# Mutating a minibinder against cobalt-precorrin 5A hydrolase

The target was cobalt-precorrin 5A hydrolase from Pseudomonadota.

Target sequence: MIQPGKITKIIIGIGCDRGTSQQTLETAIDRALRLSGHSRAAVTALATIDKKSDEPALLALSAQHRWPLHFHTAARLSEVIVPNPSETVRKHMGTPAVSEAAALVTAGVGIDNLILEKHKHRGHDGKHVTISLVATKDRDPAARNHHNQECKR

Starting binder: SEYLVRRVDREFGLSEEEKEMIRRRLRELSEGEMRRRVKILRRNMRIMKKNGIPINMETLLETVFNSVQNQ

Structure prediction before any mutation:
């Protein structure tokens, strides 16, 4: 018997090259959701760095799916503890992480709520996208604990 | 406040419903915040219009007013 608790709500953190197409973003997001076992219905918002606030594809993605966009400064994102910070990203963006940090800040949670870290995708437009998924509340521990707790005790 | 709504309407051509949605968001803000948010709103609308992106005003206002950029 399935005991439906509250559906896990997800924030999508996005890092992307300038000029990335909406199609590339959509493909990256769909792959990330499939890998994590979640659907678009779980998504409540998008999050990224403020330097991308003028990207037409992000605005189009937001409008099409009715997902509000959250933008954060590099300074704010650099304060966030993430699993694998990147010096290359820091050099270009002023923060060692964008996709995971933006989602964590937006959700107001820590690293334990990171469902998917840095799922990378290169689109047919040659542009790179990084997707992270963060649960906005505790993950459904009953479903996960059925498997993982037996192994980790 | 009403002058800020008129500026957006003059630039983009808003329905009465859309103008009222903006008025409601502005009523909750200080004057400085009103000006900052309207500036962001207009910038986003310009980009969306230039790129043929249909505007869903509810989602756009959530982006601009409730889910907004941390600076």
């Amino acid at each position: 018997m399935i005991q439906p608790g509250k559906i896990t709500k997800i924030i999508i953190g996005i890092g992307c090259d300038r000029g990335t197409s909406q199609q590339t973003l959509e493909t990256a997001i769909d792959r990330a959701l499939r890998l994590s076992g979640h659907s678009r219905a779980a998504v409540t918002a998008l999050a990224t760095i403020d330097k991308k606030s003028d990207e037409p594809a992000l605005l189009a993605l937001s409008a099409q799916h009715r997902w509000p966009l959250h933008f954060h400064t590099a300074a704010r994102l650099s304060e966030v503890i993430v699993p694998n910070p990147s010096e290359t990203v820091r050099k270009h963006m002023g923060t060692p992480a964008v996709s995971e940090a933006a989602a964590l800040v937006t959700a107001g949670v820590g690293i334990d709520n990171l469902i998917l870290e840095k799922h990378k995708h290169r689109g047919h437009d040659g542009k790179h996208v990084t997707i992270s998924l963060v649960a906005t509340k505790d993950r459904d521990p009953a479903a996960r604990n059925h498997h993982n707790q037996e192994c980790k005790r | 406040s009403e002058y800020l709504v008129r500026r957006v309407d003059r630039e983009f051509g808003l329905s009465e419903e859309e103008k009222e949605m903006i008025r409601r968001r502005l009523r909750e803000l200080s004057e400085g915040e009103m000006r900052r948010r309207v500036k962001i709103l207009r910038r986003n609308m310009r980009i969306m219009k230039k790129n043929g992106i249909p505007i869903n005003m509810e989602t756009l206002l959530e982006t601009v007013f409730n889910s907004v950029q941390n600076q």

All structures and all changes in binding described here came from computation, not experiment.

## Round 1: arginine 43 to glutamine, glutamine 69 to aspartate

The binder's Arg43 hydrogen-bonded to target Ser53, while its Gln69 had no steady partner. The double mutant scored far below the starting design. The binder shifted, Gln43 held no lasting contact, and Asp69 only grazed target Thr73. Glutamine may have lacked arginine's reach.

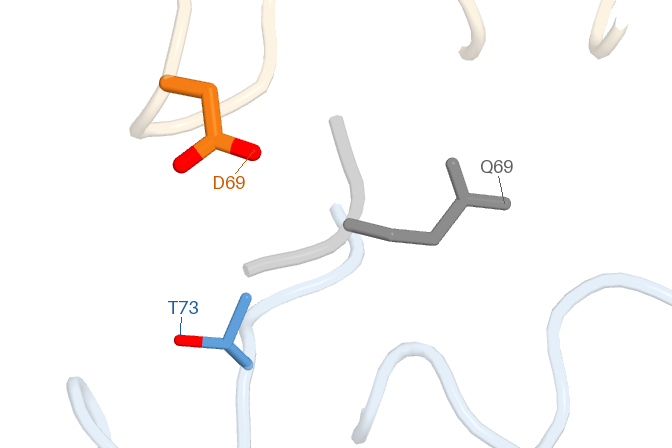
Glutamine 69 to aspartate near target Thr73, with the old binder laid onto the new pose (old side chain gray, new orange, target blue). The close-ups each come from a single predicted structure, whose polar contacts are dashed; the discussion ignores those that don't recur across predictions.

## Round 2: methionine 48 to phenylalanine, glutamine 69 to methionine

Met48, in the binder's third helix, rested on target Leu59, and Gln69 was unengaged. This pair scored below the start. Phe48 reached target Leu59 and Ala63, and Met69 met target Phe71, but binder Ile53 lost Leu59. The rigid ring may have crowded its neighbour.

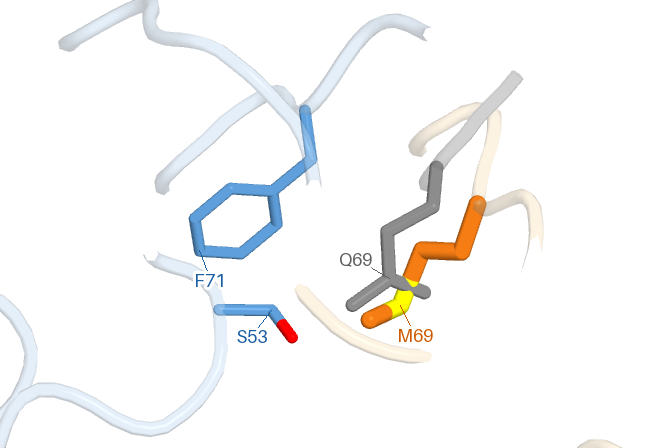
Glutamine 69 to methionine, with target Ser53 and Phe71.

## Round 3: asparagine 44 to valine, threonine 63 to valine

Binder Asn44 brushed target Ser53 and Leu59. Thr63, in the fourth helix, lay against target Leu69 and hydrogen-bonded to its backbone. The score fell far below the start, and no reliable pose emerged. Valine has threonine's shape without its hydroxyl, so a lost bond was one plausible cause.

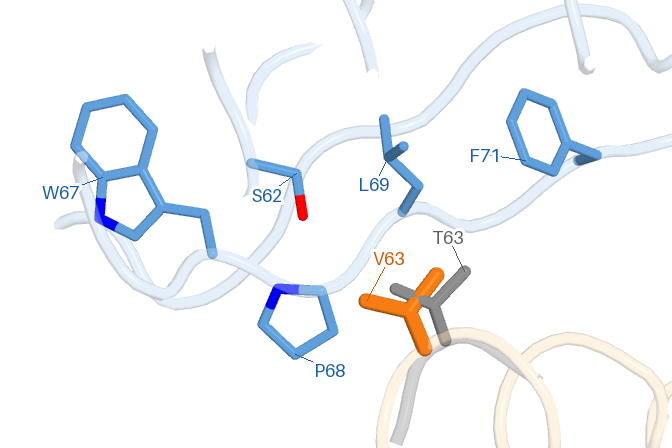
Threonine 63 to valine, laid onto the earlier pose, with target Ser62, Trp67, Pro68, Leu69 and Phe71.

## Round 4: isoleucine 53 to threonine, serine 67 to alanine

Both residues sat in binder loops, Ile53 covering target Pro56, Leu59 and Ala60, and Ser67 making no steady contact. The variant scored far below the start and could not be placed with confidence. Smaller, polar threonine probably suited that hydrophobic patch poorly, though Ala67 may have contributed.

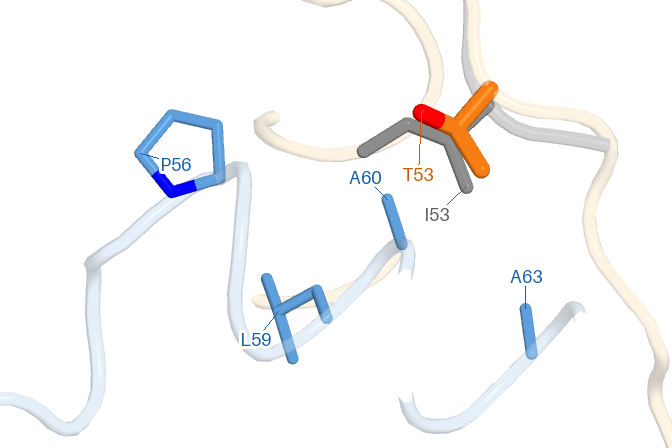
Isoleucine 53 to threonine, laid onto the earlier pose, with target Pro56, Leu59, Ala60 and Ala63.

## Round 5: isoleucine 47 to arginine, glutamate 62 to phenylalanine

Binder Ile47 nestled against target Asp54, Pro56 and Leu59, and Glu62 against target Pro68. Together the mutations scored far below the start, leaving the pose uncertain. Burying a charge against proline and leucine could have been costly, as could the bulk of Phe62.

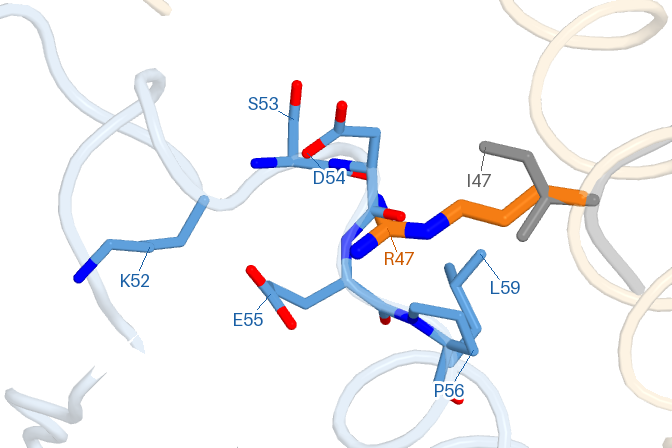
Isoleucine 47 to arginine, laid onto the earlier pose, with target Lys52 through Pro56 and Leu59.

## Round 6: isoleucine 55 to valine, glutamine 69 to tyrosine

Neither of these binder loop residues touched the target steadily. The variant scored above the start and became the current lead, carrying both mutations forward.

Val55 remained unengaged, while Tyr69 lay against target Ser53 and Phe71. Binder Ser67 now hydrogen-bonded to the backbone of target Leu69 and Phe71, and binder Val68 paired backbone to backbone with Phe71. The aromatic ring may have settled the loop along this target strand, although its effect was not isolated.

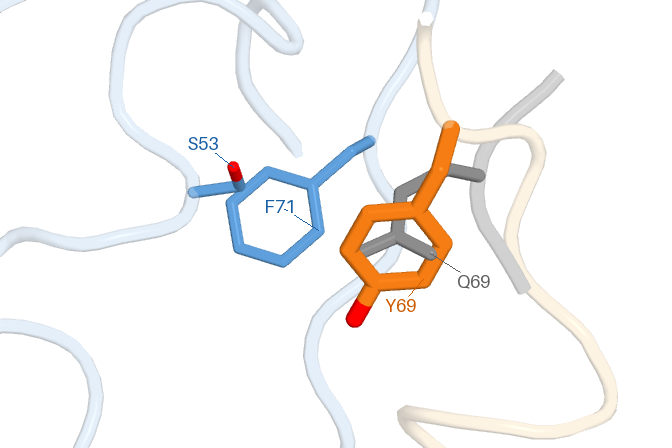
Glutamine 69 to tyrosine, with target Ser53 and Phe71.

## Round 7: arginine 43 to phenylalanine, serine 67 to phenylalanine

Binder Arg43 bonded to target Ser53, and Ser67 to the backbone of target Leu69 and Phe71. With both replaced, the design scored far below the current lead and had no dependable pose. Phenylalanine side chains cannot supply those hydrogen bonds, which likely mattered.

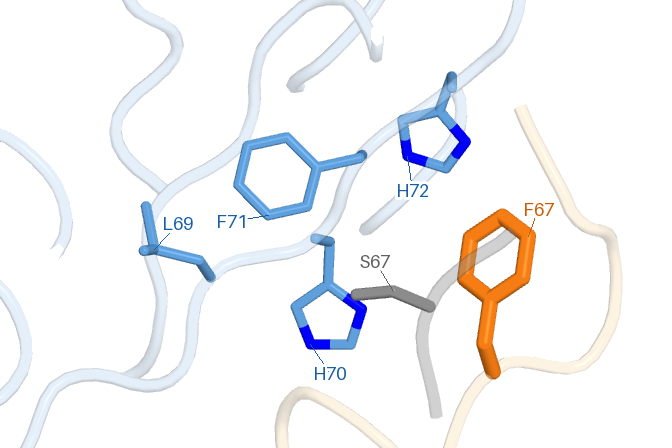
Serine 67 to phenylalanine, laid onto the earlier pose, with target Leu69, His70, Phe71 and His72.

## Round 8: threonine 59 to valine, threonine 63 to valine

In the binder's fourth helix, Thr59 leaned on target Arg66 and Pro68, and Thr63 bonded to the target's Leu69 backbone. The result was a score far below the current lead. In a shifted pose, Val59 touched target Ala63 and Arg66, and Val63 left Leu69 for Arg66. The hydroxyls may have kept this helix in register.

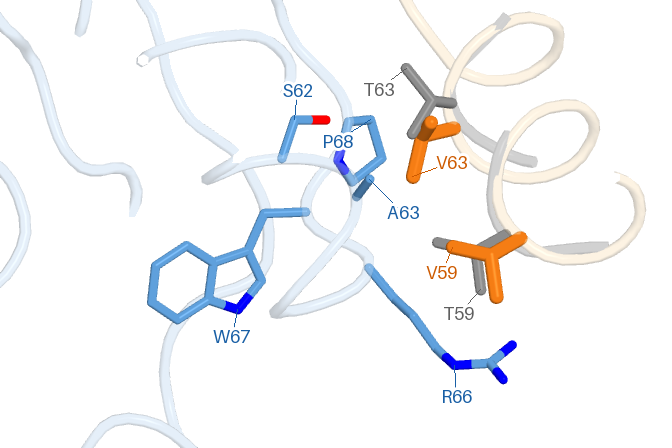
Threonines 59 and 63 to valine, with the old binder laid onto the new pose, near target Ser62, Ala63, Arg66, Trp67 and Pro68.

## Round 9: asparagine 51 to phenylalanine, threonine 63 to methionine

Binder Asn51 touched target Pro56, and Thr63 held the target's Leu69 backbone. This combination scored far below the current lead, with no trustworthy placement. Methionine, like valine, lacks the hydroxyl, but Phe51 could also have been responsible.

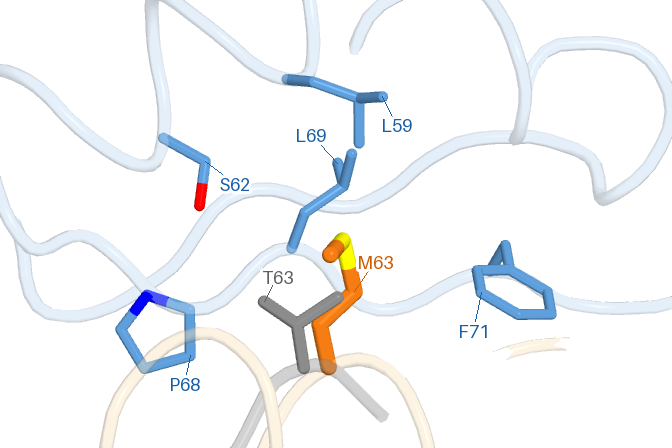
Threonine 63 to methionine, with target Leu59, Ser62, Pro68, Leu69 and Phe71.

## Round 10: asparagine 44 to glutamine, tyrosine 69 to glutamine

Binder Asn44 skimmed target Ser53 and Leu59, while Tyr69 contacted target Ser53 and Phe71. The variant landed far below the current lead. Gln44 bonded to the Ser53 backbone and touched Leu59, but Gln69 found no steady partner. Binder Ser67 and Val68 lost their bonds to Phe71, and Ile47 lost target Pro56. These losses apparently outweighed the gains.

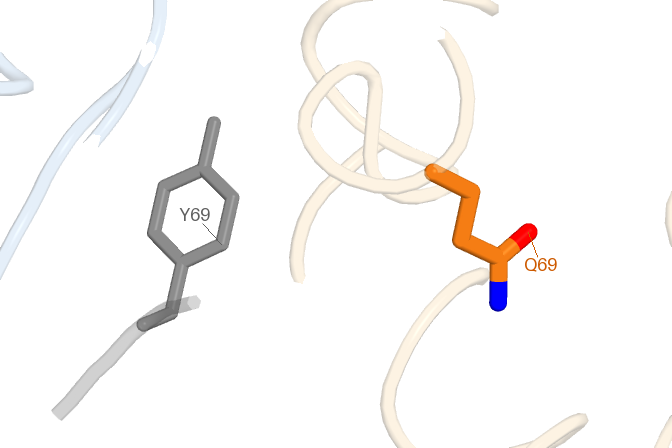
Tyrosine 69 to glutamine, with the old binder laid onto the new pose and no target residue near enough to draw.

## Round 11: arginine 10 to lysine, methionine 48 to leucine

Arg10, in the binder's first helix, had no steady target contact, and Met48 rested on target Leu59. Scoring above the current lead, this variant replaced it, and both mutations were kept.

Lys10 stayed unengaged and Leu48 retained Leu59. Binder Arg43 gained target Asp54 and the Ser53 backbone, and Asn44 settled on Leu59, although several other contacts lapsed. Compact leucine may have seated the third helix better, but the two mutations were not tested separately.

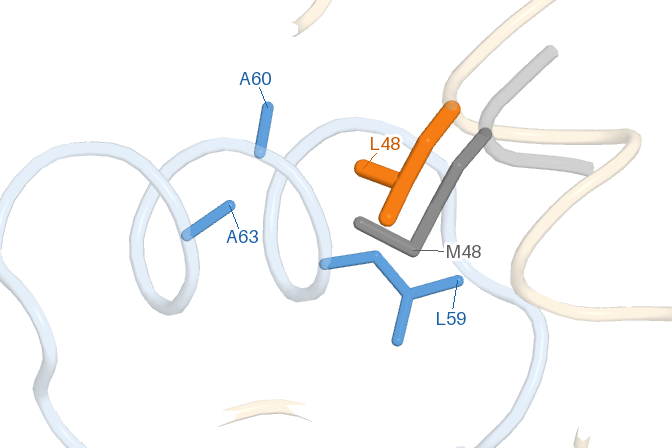
Methionine 48 to leucine, with target Leu59, Ala60 and Ala63.

## Round 12: threonine 59 to asparagine, serine 67 to glutamine

Binder Thr59 lay against target Arg66, Trp67 and Pro68, and Ser67 bonded to the target strand. The pair scored far below the current lead. Asn59 formed hydrogen bonds to target Ser62 and Trp67 but left Pro68. Gln67 touched target Phe71 without serine's backbone bonds, perhaps being too long to make them.

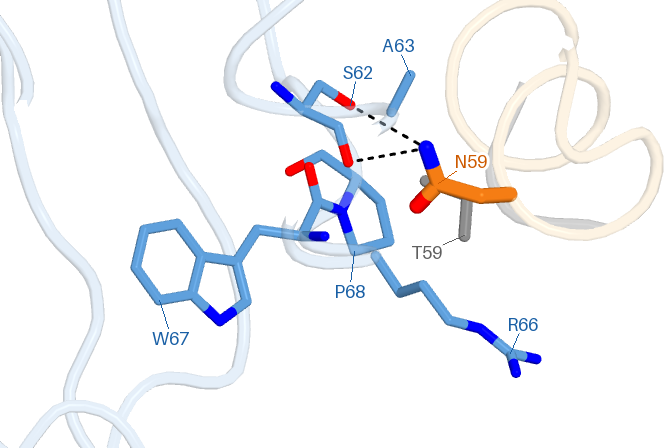
Threonine 59 to asparagine, with target Ser62, Ala63, Arg66, Trp67 and Pro68.

## Round 13: threonine 63 to leucine, asparagine 66 to histidine

Binder Thr63 bonded to target Leu69, whereas Asn66 only grazed target His70. These mutations put the score far below the current lead. The binder moved, bringing Leu63 onto target Ser62, Ala63 and Arg66, and His66 onto target Pro68. The added packing seemingly could not replace the lost backbone bond.

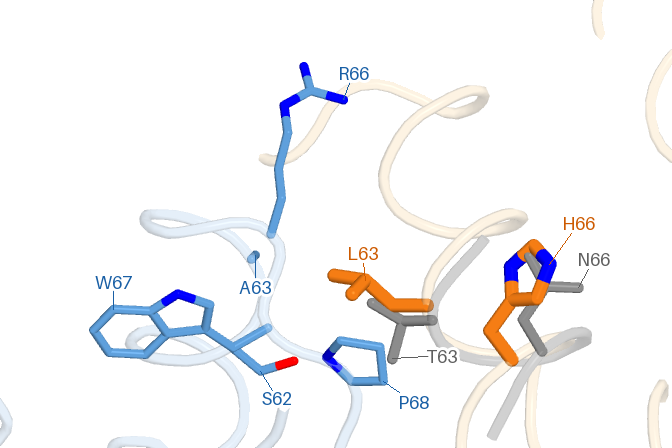
Threonine 63 to leucine and asparagine 66 to histidine, with the old binder laid onto the new pose, near target Ser62, Ala63, Arg66, Trp67 and Pro68.

## Round 14: threonine 59 to asparagine, asparagine 66 to histidine

Binder Thr59 spanned target Arg66 through Pro68, and Asn66 brushed target His70. The design scored below the current lead. Asn59 bonded to target Ser62 and kept only Arg66 of its former partners, while His66 made no lasting contact. The drop was smaller than in round 12, suggesting that Gln67 had been costlier than His66.

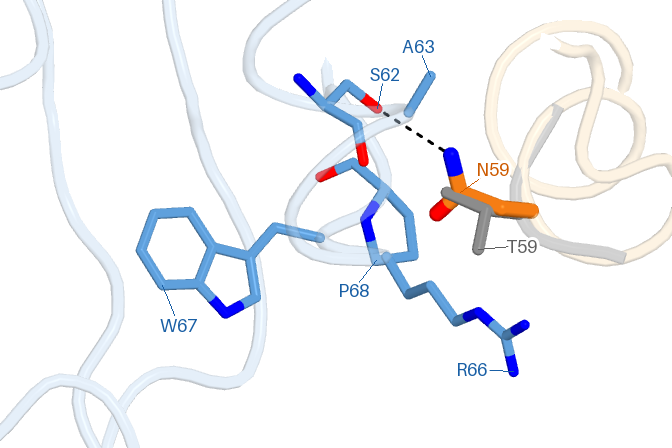
Threonine 59 to asparagine, with target Ser62, Ala63, Arg66, Trp67 and Pro68.

## Round 15: threonine 59 to asparagine, threonine 63 to leucine

These binder threonines together held the target from Arg66 to Leu69. Their replacement scored far below the current lead. The pose shifted, with Asn59 bonding to target Ala63 and Arg66, and binder Glu58 forming a salt bridge to Arg66. Leu63 touched target Leu59, Ala63 and Leu69, but the missing backbone bond again offered a likely explanation.

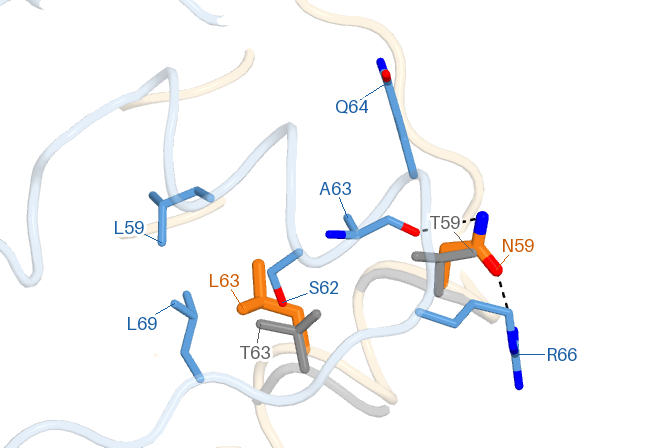
Threonine 59 to asparagine and threonine 63 to leucine, with the old binder laid onto the new pose, near target Leu59, Ser62, Ala63, Gln64, Arg66 and Leu69.

## Round 16: asparagine 56 to glutamine, tyrosine 69 to glutamine

Binder Asn56 rested on target Arg66, and Tyr69 on target Phe71. The variant scored about level with the current lead, which was retained. Gln56 added a hydrogen bond to Arg66, while Gln69 only skimmed Phe71. Either the new bond offset the missing ring, or tyrosine mattered less in this design.

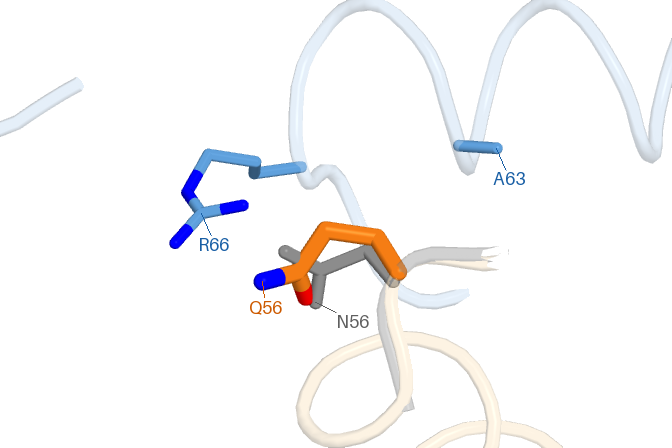
Asparagine 56 to glutamine, with target Ala63 and Arg66.

## What the target wants from a binder

The best design came from round 11 and carried Lys10, Leu48, Val55 and Tyr69. It scored far above the start, with a confidently predicted interface.

Final binder: SEYLVRRVDKEFGLSEEEKEMIRRRLRELSEGEMRRRVKILRRNMRILKKNGIPVNMETLLETVFNSVYNQ

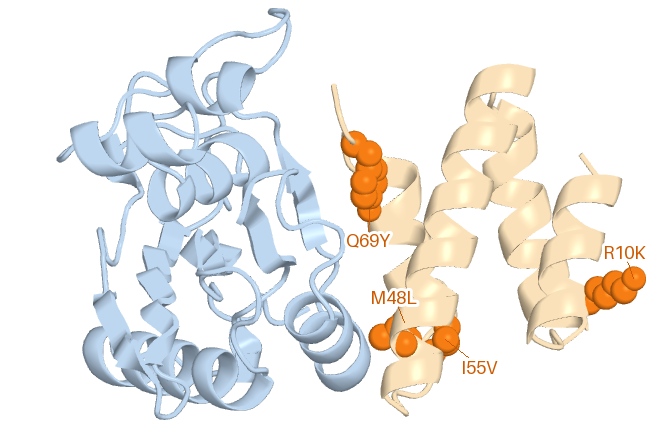
The final complex, with the target pale blue, the binder pale orange and the mutated side chains as orange spheres.

Because mutations came in pairs, individual preferences remain inferences. Over the target's Pro56, Leu59 and Ala60, the predictions favor aliphatic side chains, namely binder Ile47, Leu48 and Ile53, with Arg43 reaching target Ser53 and Asp54 alongside. Variants placing charge, polarity or an aromatic ring at those aliphatic positions all scored lower.

Along the target's strand, the predictions favor small hydroxyl side chains at binder Thr63 and Ser67, which bond to exposed backbone, supported by the main chain of Val68. Binder Thr59 and Glu62 cover target Pro68, and Tyr69 against target Phe71 appears helpful but replaceable. Above all, the predictions argue against trading those hydroxyls for hydrophobic or longer side chains, even when new contacts appear.